The target is shikimate kinase from Schleiferiaceae.

Target sequence: MQKKIVLLGYMGSGKTTIGRILANEMKLPFWDLDEVIGQMFGMTVPYMIQKKGEIFFRECEQKALNVVLQNPSYILASGGGTPCYYDNIDVINAHSTSIYFQCSPTTLSQRLLPEKQNRPLIADIEDDFLSEYIAKHLFERMPYYQKAHITIDANGDVESIVSKLLEKLSVHP

Starting binder sequence: SLSEEEVKAIRKKLEKRFLKYAQKEFPEIFEGMSEEEAKERAKAMLEFWAKIGNQEYLSEEELKVLQ

This is the structural model for those sequences.
């Protein structure tokens, strides 16, 4: 049974929600990387980016990632951009089983619309253009997401995705 | 075995050592802070680093004292 799992995917793909359920089912600790960064460095990620900049944030992110990856067991929900910086995807794949939560831009747009105003990256994008924005952004990130060990269809409901994950992970010792 | 007094002394030394380390490694985090604010930030950071098992800075013995 895999004991070190990192979840990759765009915001709205369900990494945190499904990751918590999966961790409970597998009796593994669960971490959300943005929460780890916030606690590790004493400021939230949005505040860190606003006050100290994205370069500083990505350095903190890399350091926090490396700390988590050295633990004996975990399910880690990474940020949407985490695998795209430094050698993070290579380090993730060397220490853990990576799972890409693949969602269509349509599904992601539908999931993100109710919370759009609370997410700075998309708050100012008109609703009718959100799906197109996501598609372009995914295209840029896809070379990194494609490096995941496992890709799972995350367009469905929570229960179906969890069932697929549990089945897939029990087949990979 | 360690007495309660010995644990407190070790913890106090770790907090002092970590504050100096954190201010050197992450000066941006402490920008504009008073000495007391910096001490409290570093203490919170150290407590969390111990919780997640950060062995790049903390030995196994130090983790046991903090945990």
């Amino acid at each position: 049974m895999q004991k070190k799992i990192v979840l990759l995917g765009y915001m709205g793909s369900g990494k945190t929600t499904i990751g918590r359920i999966l961790a409970n089912e597998m009796k593994l600790p669960f971490w959300d990387l943005d929460e780890v960064i916030g606690q590790m460095f004493g400021m939230t990620v949005p505040y860190m980016i606003q006050k100290k900049g994205e370069i500083f944030f990505r350095e903190c992110e890399q350091k926090a990632l490396n700390v988590v990856l050295q633990n004996p067991s975990y399910i880690l929900a990474s940020g949407g951009g985490t695998p795209c910086y430094y050698d993070n995807i290579d380090v993730i794949n060397a220490h853990s089983t990576s799972i890409y939560f693949q969602c269509s831009p349509t599904t992601l747009s539908q999931r993100l619309l109710p919370e759009k105003q609370n997410r700075p990256l998309i708050a100012d994008i008109e609703d009718d253009f959100l799906s197109e924005y996501i598609a372009k952004h995914l295209f840029e990130r896809m070379p990194y997401y494609q490096k995941a060990h496992i890709t799972i269809d995350a367009n469905g409901d929570v229960e179906s995705i969890v069932s697929k994950l549990l089945e897939k992970l029990s087949v990979h010792p | 075995s360690l007495s309660e007094e010995e644990v407190k002394a070790i913890r106090k030394k770790l907090e002092k050592r970590f504050l100096k380390y954190a201010q050197k490694e992450f000066p941006e985090i402490f920008e504009g802070m008073s000495e007391e604010e910096a001490k409290e930030r570093a203490k919170a950071m150290l407590e969390f680093w111990a919780k997640i098992g950060n062995q790049e800075y903390l030995s196994e013995e130090e983790l046991k004292v903090l945990q």

Every structure here is a computer model, and every binding outcome is a prediction from those models rather than a measurement.

The first mutant changes the binder's phenylalanine 26 to methionine, glutamate 28 to lysine and glutamate 31 to arginine. It is predicted to bind more weakly. Neither it nor the starting binder docks reliably, so contacts cannot explain the difference. The start remains the working design.

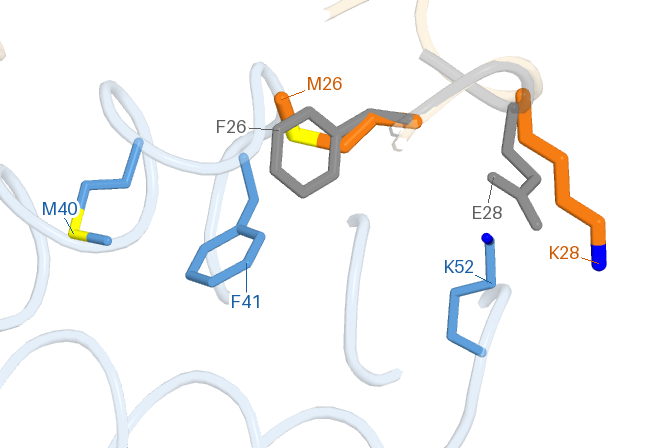
Phe26 to Met and Glu28 to Lys near target Met40, Phe41 and Lys52, with old side chains gray, new ones orange and target residues blue. Throughout, dashed lines are the polar contacts of just the one model drawn; the text counts only contacts that most of the models share.

Next, glutamate 28 goes to methionine, isoleucine 29 to phenylalanine and asparagine 54 to isoleucine. Computed binding goes down. These greasier loop residues still yield no trustworthy placement, and they are dropped.

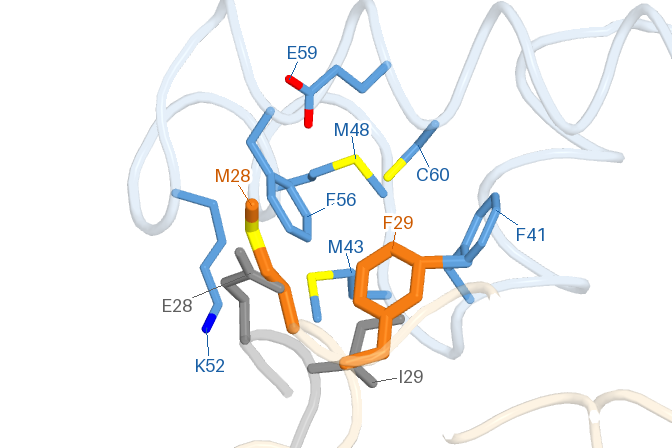
Ile29 to Phe and Glu28 to Met near target Phe41, Met43, Lys52 and Phe56.

Changing phenylalanine 48 to valine, in the binder's second helix, gives a better predicted binder. A definite complex now appears, with Val48 against the target's Gln39 and Met40. The smaller side chain may let the helix settle, though there is no dependable earlier structure for comparison. This becomes the working design.

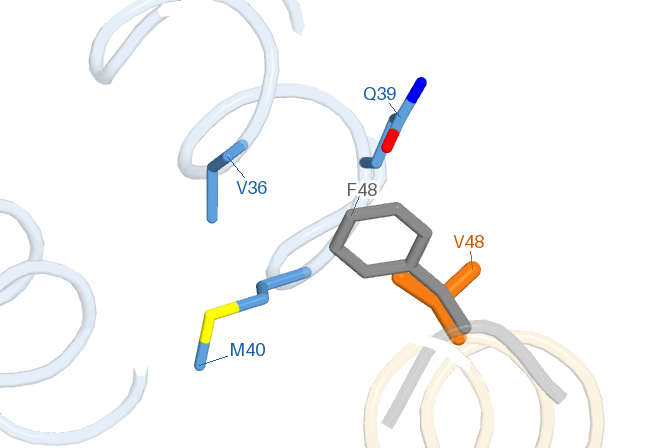
Phe48 to Val beside target Val36, Gln39 and Met40.

Isoleucine 29 now goes to alanine, valine 48 back to phenylalanine and tryptophan 49 to arginine. The modelled interaction gets much stronger. Ala29 rests on target Gly42, where isoleucine met Phe41, Met43 and Phe56. The restored ring at 48 adds target Val36, so phenylalanine can suit this site. Arg49 keeps tryptophan's side-chain contact and backbone hydrogen bond with target Met40, but leaves Phe41 and Lys63. The binder's Glu28 also shifts, gaining a salt bridge to target Lys52 and a backbone hydrogen bond to Tyr47. Less bulk at 29 and 49 may allow closer seating, but the credit is shared, and all three edits are kept.

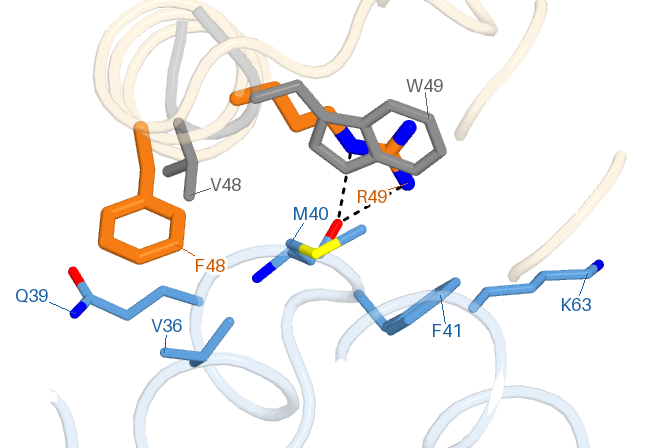
Trp49 to Arg and Val48 to Phe beside target Val36, Gln39, Met40, Phe41 and Lys63.

With valine 65 to isoleucine, computed binding is essentially unchanged. Neither side chain on the binder's third helix makes lasting contact with the target, and valine stays.

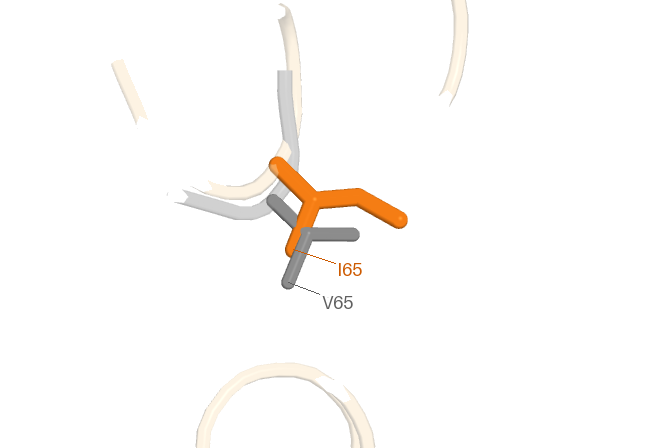
Val65 to Ile, with no target residue close enough to show.

The next mutant combines glutamate 28 to aspartate, methionine 45 to phenylalanine and isoleucine 52 to methionine. It is predicted to bind far worse, and its placement becomes uncertain. Besides shortening the acid that reaches target Lys52, it reshapes Met45, which lay against target Phe41 and Gly42, and Ile52, which nestled among Trp31, Met40 and Val67. Any of these could spoil the fit, and none is kept.

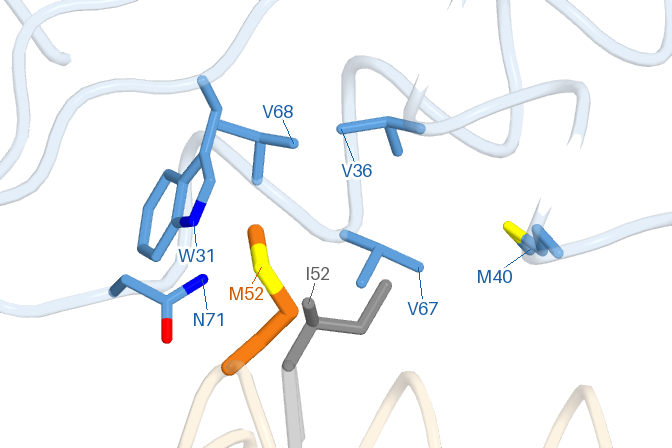
Ile52 to Met among target Trp31, Met40, Val67 and Asn71.

Alanine 29 to valine, methionine 33 to leucine and valine 65 to isoleucine together make a much poorer predicted binder. It no longer docks convincingly and is discarded. The edit at 65 was neutral alone, leaving crowding of target Gly42 by branched Val29 as one suspect. Met33 had no stable target contact, but might support the binder's own loop.

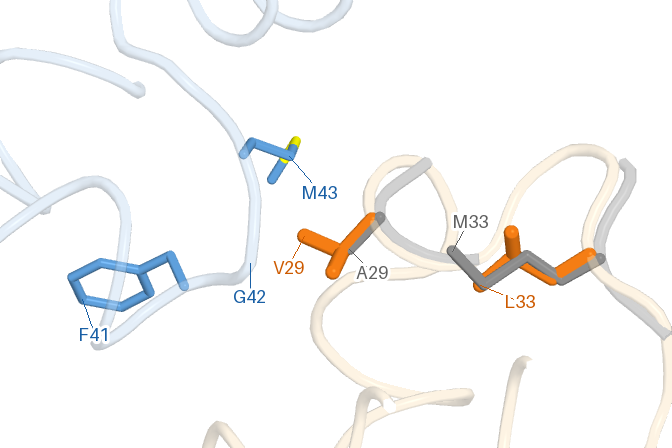
Ala29 to Val and Met33 to Leu, with target Phe41, Gly42 and Met43.

Alanine 29 goes to isoleucine, phenylalanine 48 to isoleucine and arginine 49 to alanine. Computed binding falls steeply, and no credible complex remains. Alanine cannot supply Arg49's side-chain hydrogen bond to the target's Met40 backbone, while the other edits alter the fit at Gly42 and Val36. The working design stands.

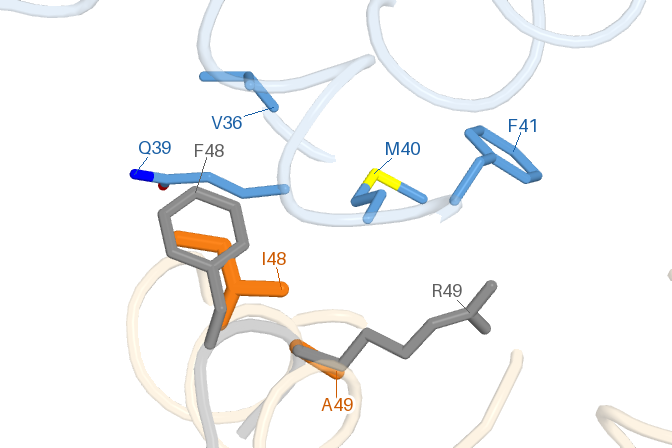
Phe48 to Ile and Arg49 to Ala near target Val36, Gln39, Met40 and Phe41.

Phenylalanine 26 to isoleucine leaves the modelled interaction about as strong. Ile26 still meets target Phe41 but loses Phe56, while the binder's Glu28 trades Tyr47 and Lys51 for Met43. A sizeable hydrophobic side chain seems sufficient in this loop position, even without a ring. Phenylalanine is retained.

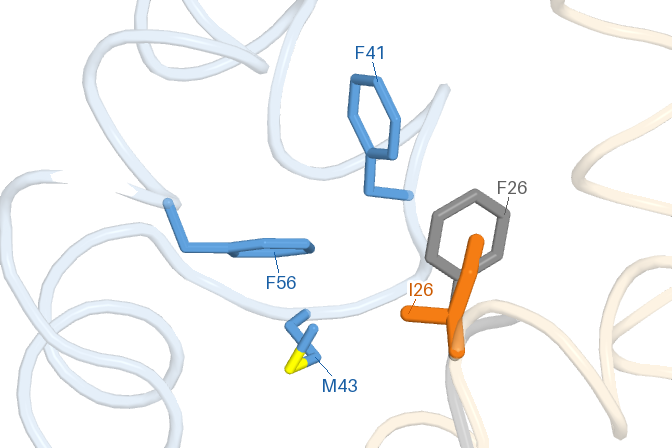
Phe26 to Ile beside target Phe41, Met43 and Phe56.

The following mutant takes alanine 44 to serine, asparagine 54 to phenylalanine and tyrosine 57 to proline. It is predicted to bind more tightly. Asn54 touched only target Val67, whereas Phe54 also covers Met40 and Lys63, and the binder's Glu56 gains a salt bridge to that lysine. A ring suits this largely nonpolar patch. Ser44 and Pro57 have no persistent target contacts, though proline could help by stiffening the loop. All three enter the working design.

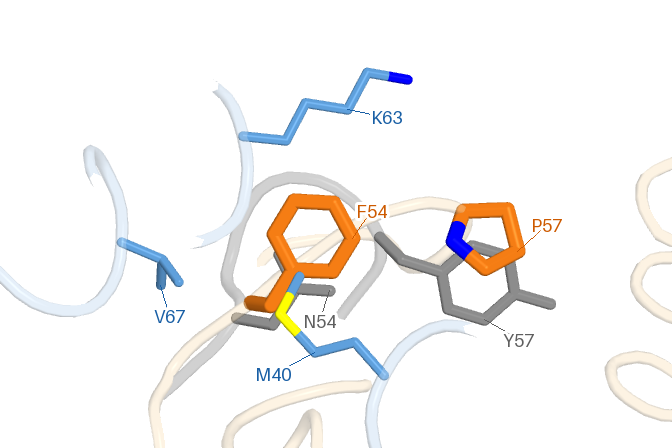
Asn54 to Phe and Tyr57 to Pro, with target Met40, Lys63 and Val67.

Glutamate 31 to aspartate, arginine 41 to glutamine and phenylalanine 54 to valine bring no clear change in predicted binding. Asp31 keeps the hydrogen bond to target Tyr47 but not the salt bridge to Lys51, and Gln41 still bonds to the target's Gly42 backbone. Val54 holds Met40 and Val67, although the binder's contacts with Lys63 lapse. Preserving those hydrogen bonds and the hydrophobic cover may be enough. The edits are not adopted.

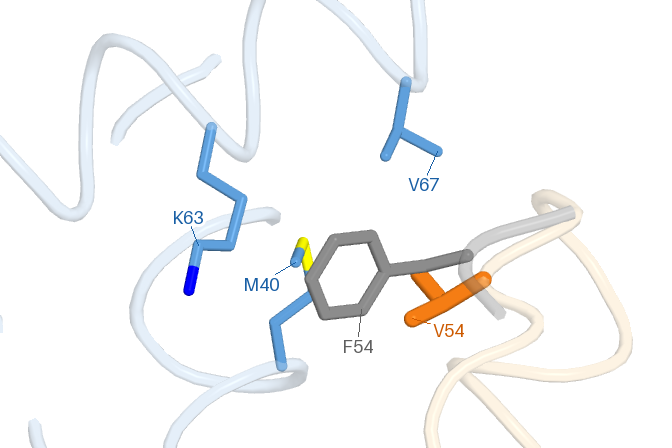
Phe54 to Val near target Met40, Lys63 and Val67.

After glutamate 28 to asparagine, alanine 29 to proline and isoleucine 52 to tryptophan, the modelled interaction is far weaker. The docking is too doubtful to read. Asparagine lacks the charge to pair with target Lys52, proline constrains the loop, and tryptophan may overfill the space beside target Trp31. All are rejected.

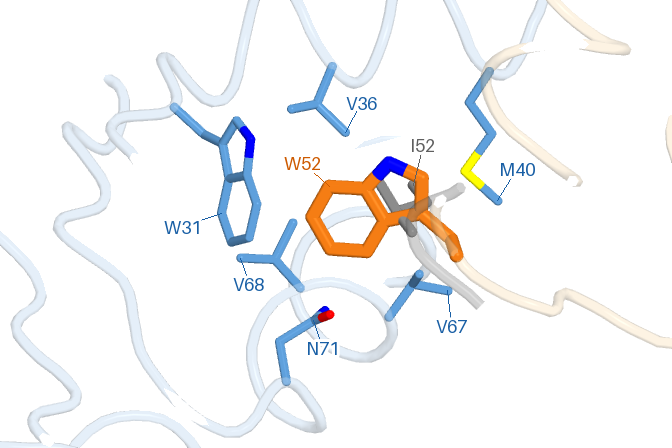
Ile52 to Trp among target Trp31, Met40, Val67 and Asn71.

Alanine 29 to isoleucine, now on its own, is predicted to bind worse. Ile29 adds target Met43 to its Gly42 contact, but the binder's Glu28 and Glu31 both lose their hydrogen bonds to Tyr47, and Glu28 leaves Lys51. The extra bulk appears to displace the loop, costing more than the added contact earns. Alanine stays.

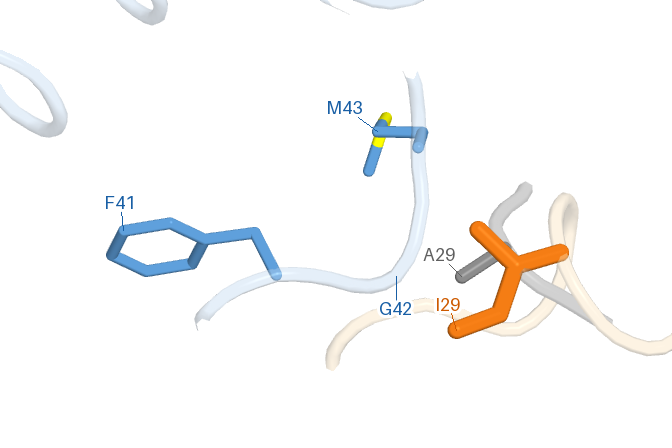
Ala29 to Ile beside target Phe41, Gly42 and Met43.

Phenylalanine 48 to tyrosine, isoleucine 52 to valine and glutamate 56 to leucine send computed binding sharply down. The binder sits differently: Tyr48 loses target Met40, Val52 swaps its hydrophobic contacts for a backbone hydrogen bond to Trp31, and Leu56 cannot pair with Lys63. Even modest edits, taken together, seem able to unseat the helix. The mutant is set aside.

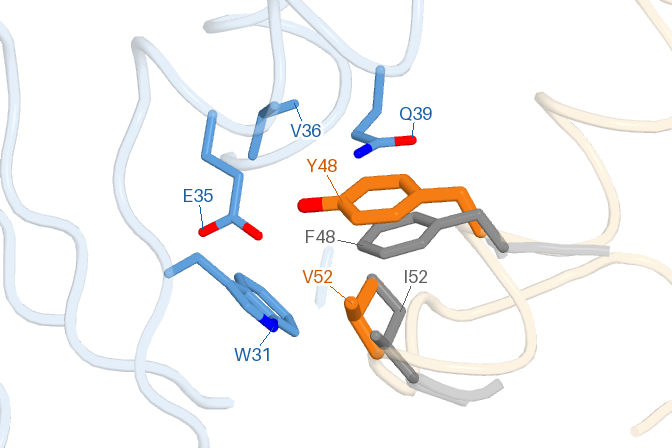
Ile52 to Val and Phe48 to Tyr near target Trp31, Val36 and Gln39, with the old binder overlaid on the new pose.

Then come phenylalanine 26 to alanine, arginine 49 to lysine and glycine 53 to glutamine. Predicted binding is much weaker, with no dependable placement. Unlike isoleucine, alanine probably cannot cover the target surface around Phe41. Lysine may not reproduce arginine's bond to Met40, and glutamine adds bulk where glycine just grazed target Val67. None is carried forward.

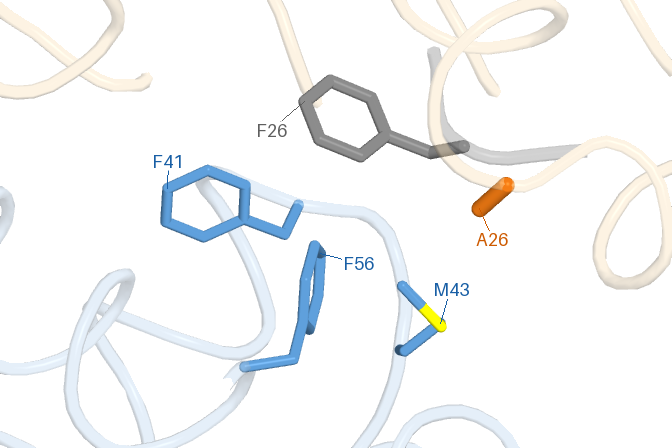
Phe26 to Ala near target Phe41, Met43 and Phe56.

A mutant with glutamate 31 to alanine, arginine 41 to lysine and glutamate 56 to phenylalanine is a far poorer predicted binder. Lys41 preserves the bond to target Gly42, but the salt bridges to Lys51 and Lys63 vanish, as does position 31's hydrogen bond to Tyr47. Both bridges were lost earlier without clear cost, which points tentatively to the hydrogen bond or to removing two negative charges. The working design is unchanged.

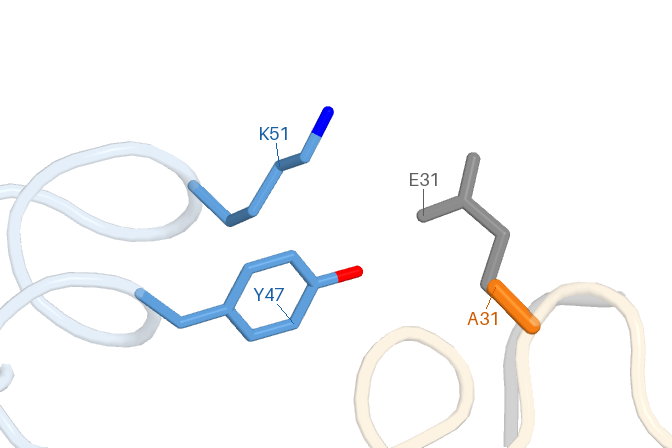
Glu31 to Ala beside target Tyr47 and Lys51.

With glutamate 28 to aspartate, arginine 41 to isoleucine and phenylalanine 48 to methionine, the modelled interaction weakens greatly. Asp28 only brushes the target, apparently too short to bridge to Lys52. Ile41 has no side-chain donor for the target's Gly42 backbone, and Met48 loses target Met40. The losses cannot be weighed separately, and the edits are dropped.

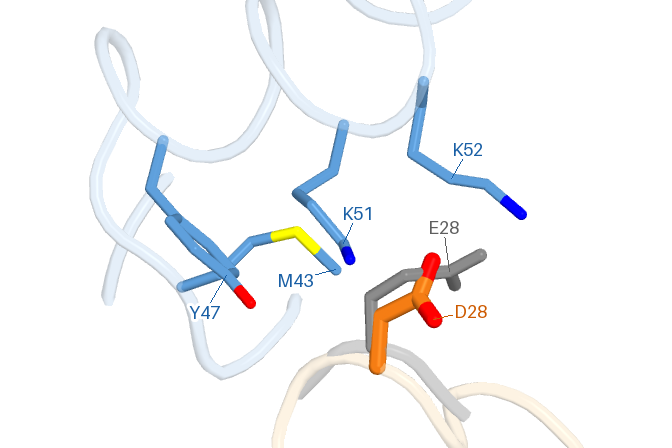
Glu28 to Asp near target Met43, Tyr47, Lys51 and Lys52.

Methionine 45 goes to tyrosine, phenylalanine 48 to glutamine and phenylalanine 54 to tyrosine. This mutant is predicted to bind much more weakly and finds no reliable position. Each edit puts a polar group against largely nonpolar target surface, around Phe41, Val36 or Val67, where shedding water is probably costly. It too is discarded.

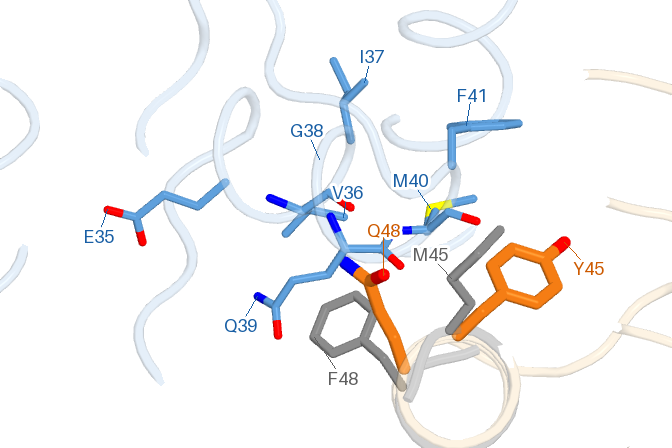
Met45 to Tyr and Phe48 to Gln near target Val36, Gln39, Met40 and Phe41.

Changing glutamate 25 to leucine, in the binder's first helix, lowers computed binding dramatically, and the docking becomes uncertain. Glu25 only skimmed target Lys52, so contacts do not explain so large a drop, though its negative charge may matter. Glutamate stays.

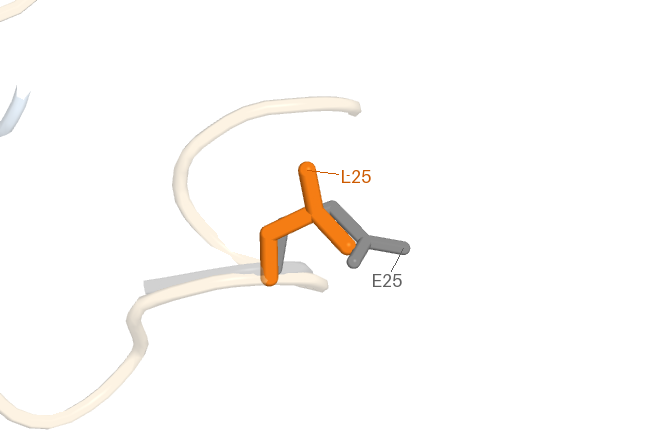
Glu25 to Leu, with no target residue close enough to show.

The best design overall is the tenth mutant, predicted to bind far better than the start. It carries Ala29, Ser44, Arg49, Phe54 and Pro57, with the original Phe48 restored.

Final binder sequence: SLSEEEVKAIRKKLEKRFLKYAQKEFPEAFEGMSEEEAKERAKSMLEFRAKIGFQEPLSEEELKVLQ

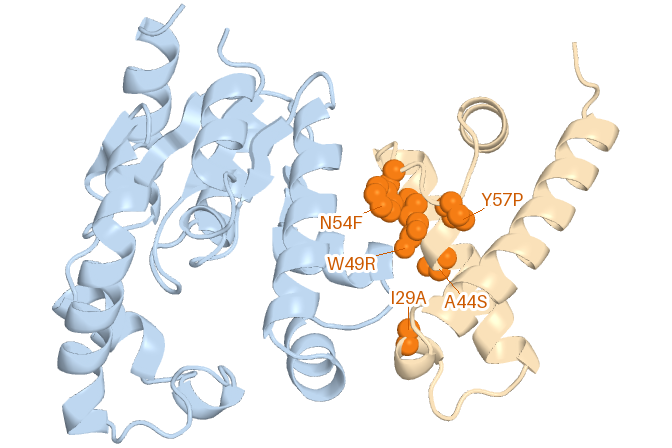
The final complex, with the target pale blue, the binder pale orange and side chains that differ from the start as orange spheres.

The predictions favor hydrophobic cover around the target's Met40 and Phe41, supplied by the binder's Met45, Phe48 and Ile52 and by nonpolar side chains at 26 and 54, where a ring appears optional. They favor small alanine at 29 against target Gly42, a hydrogen-bond donor at 41 for that glycine's backbone, and arginine at 49 for the Met40 backbone. Toward the target's Tyr47 and lysines, they favor acids: glutamate at 25, 28 and perhaps 56, and glutamate or aspartate at 31.

The clearest things to avoid, each tested alone, are isoleucine at 29 and leucine at 25. Combined edits also argue, less certainly, against shortening Glu28, replacing Ile52, shrinking position 26 to alanine and putting polar groups on the hydrophobic face.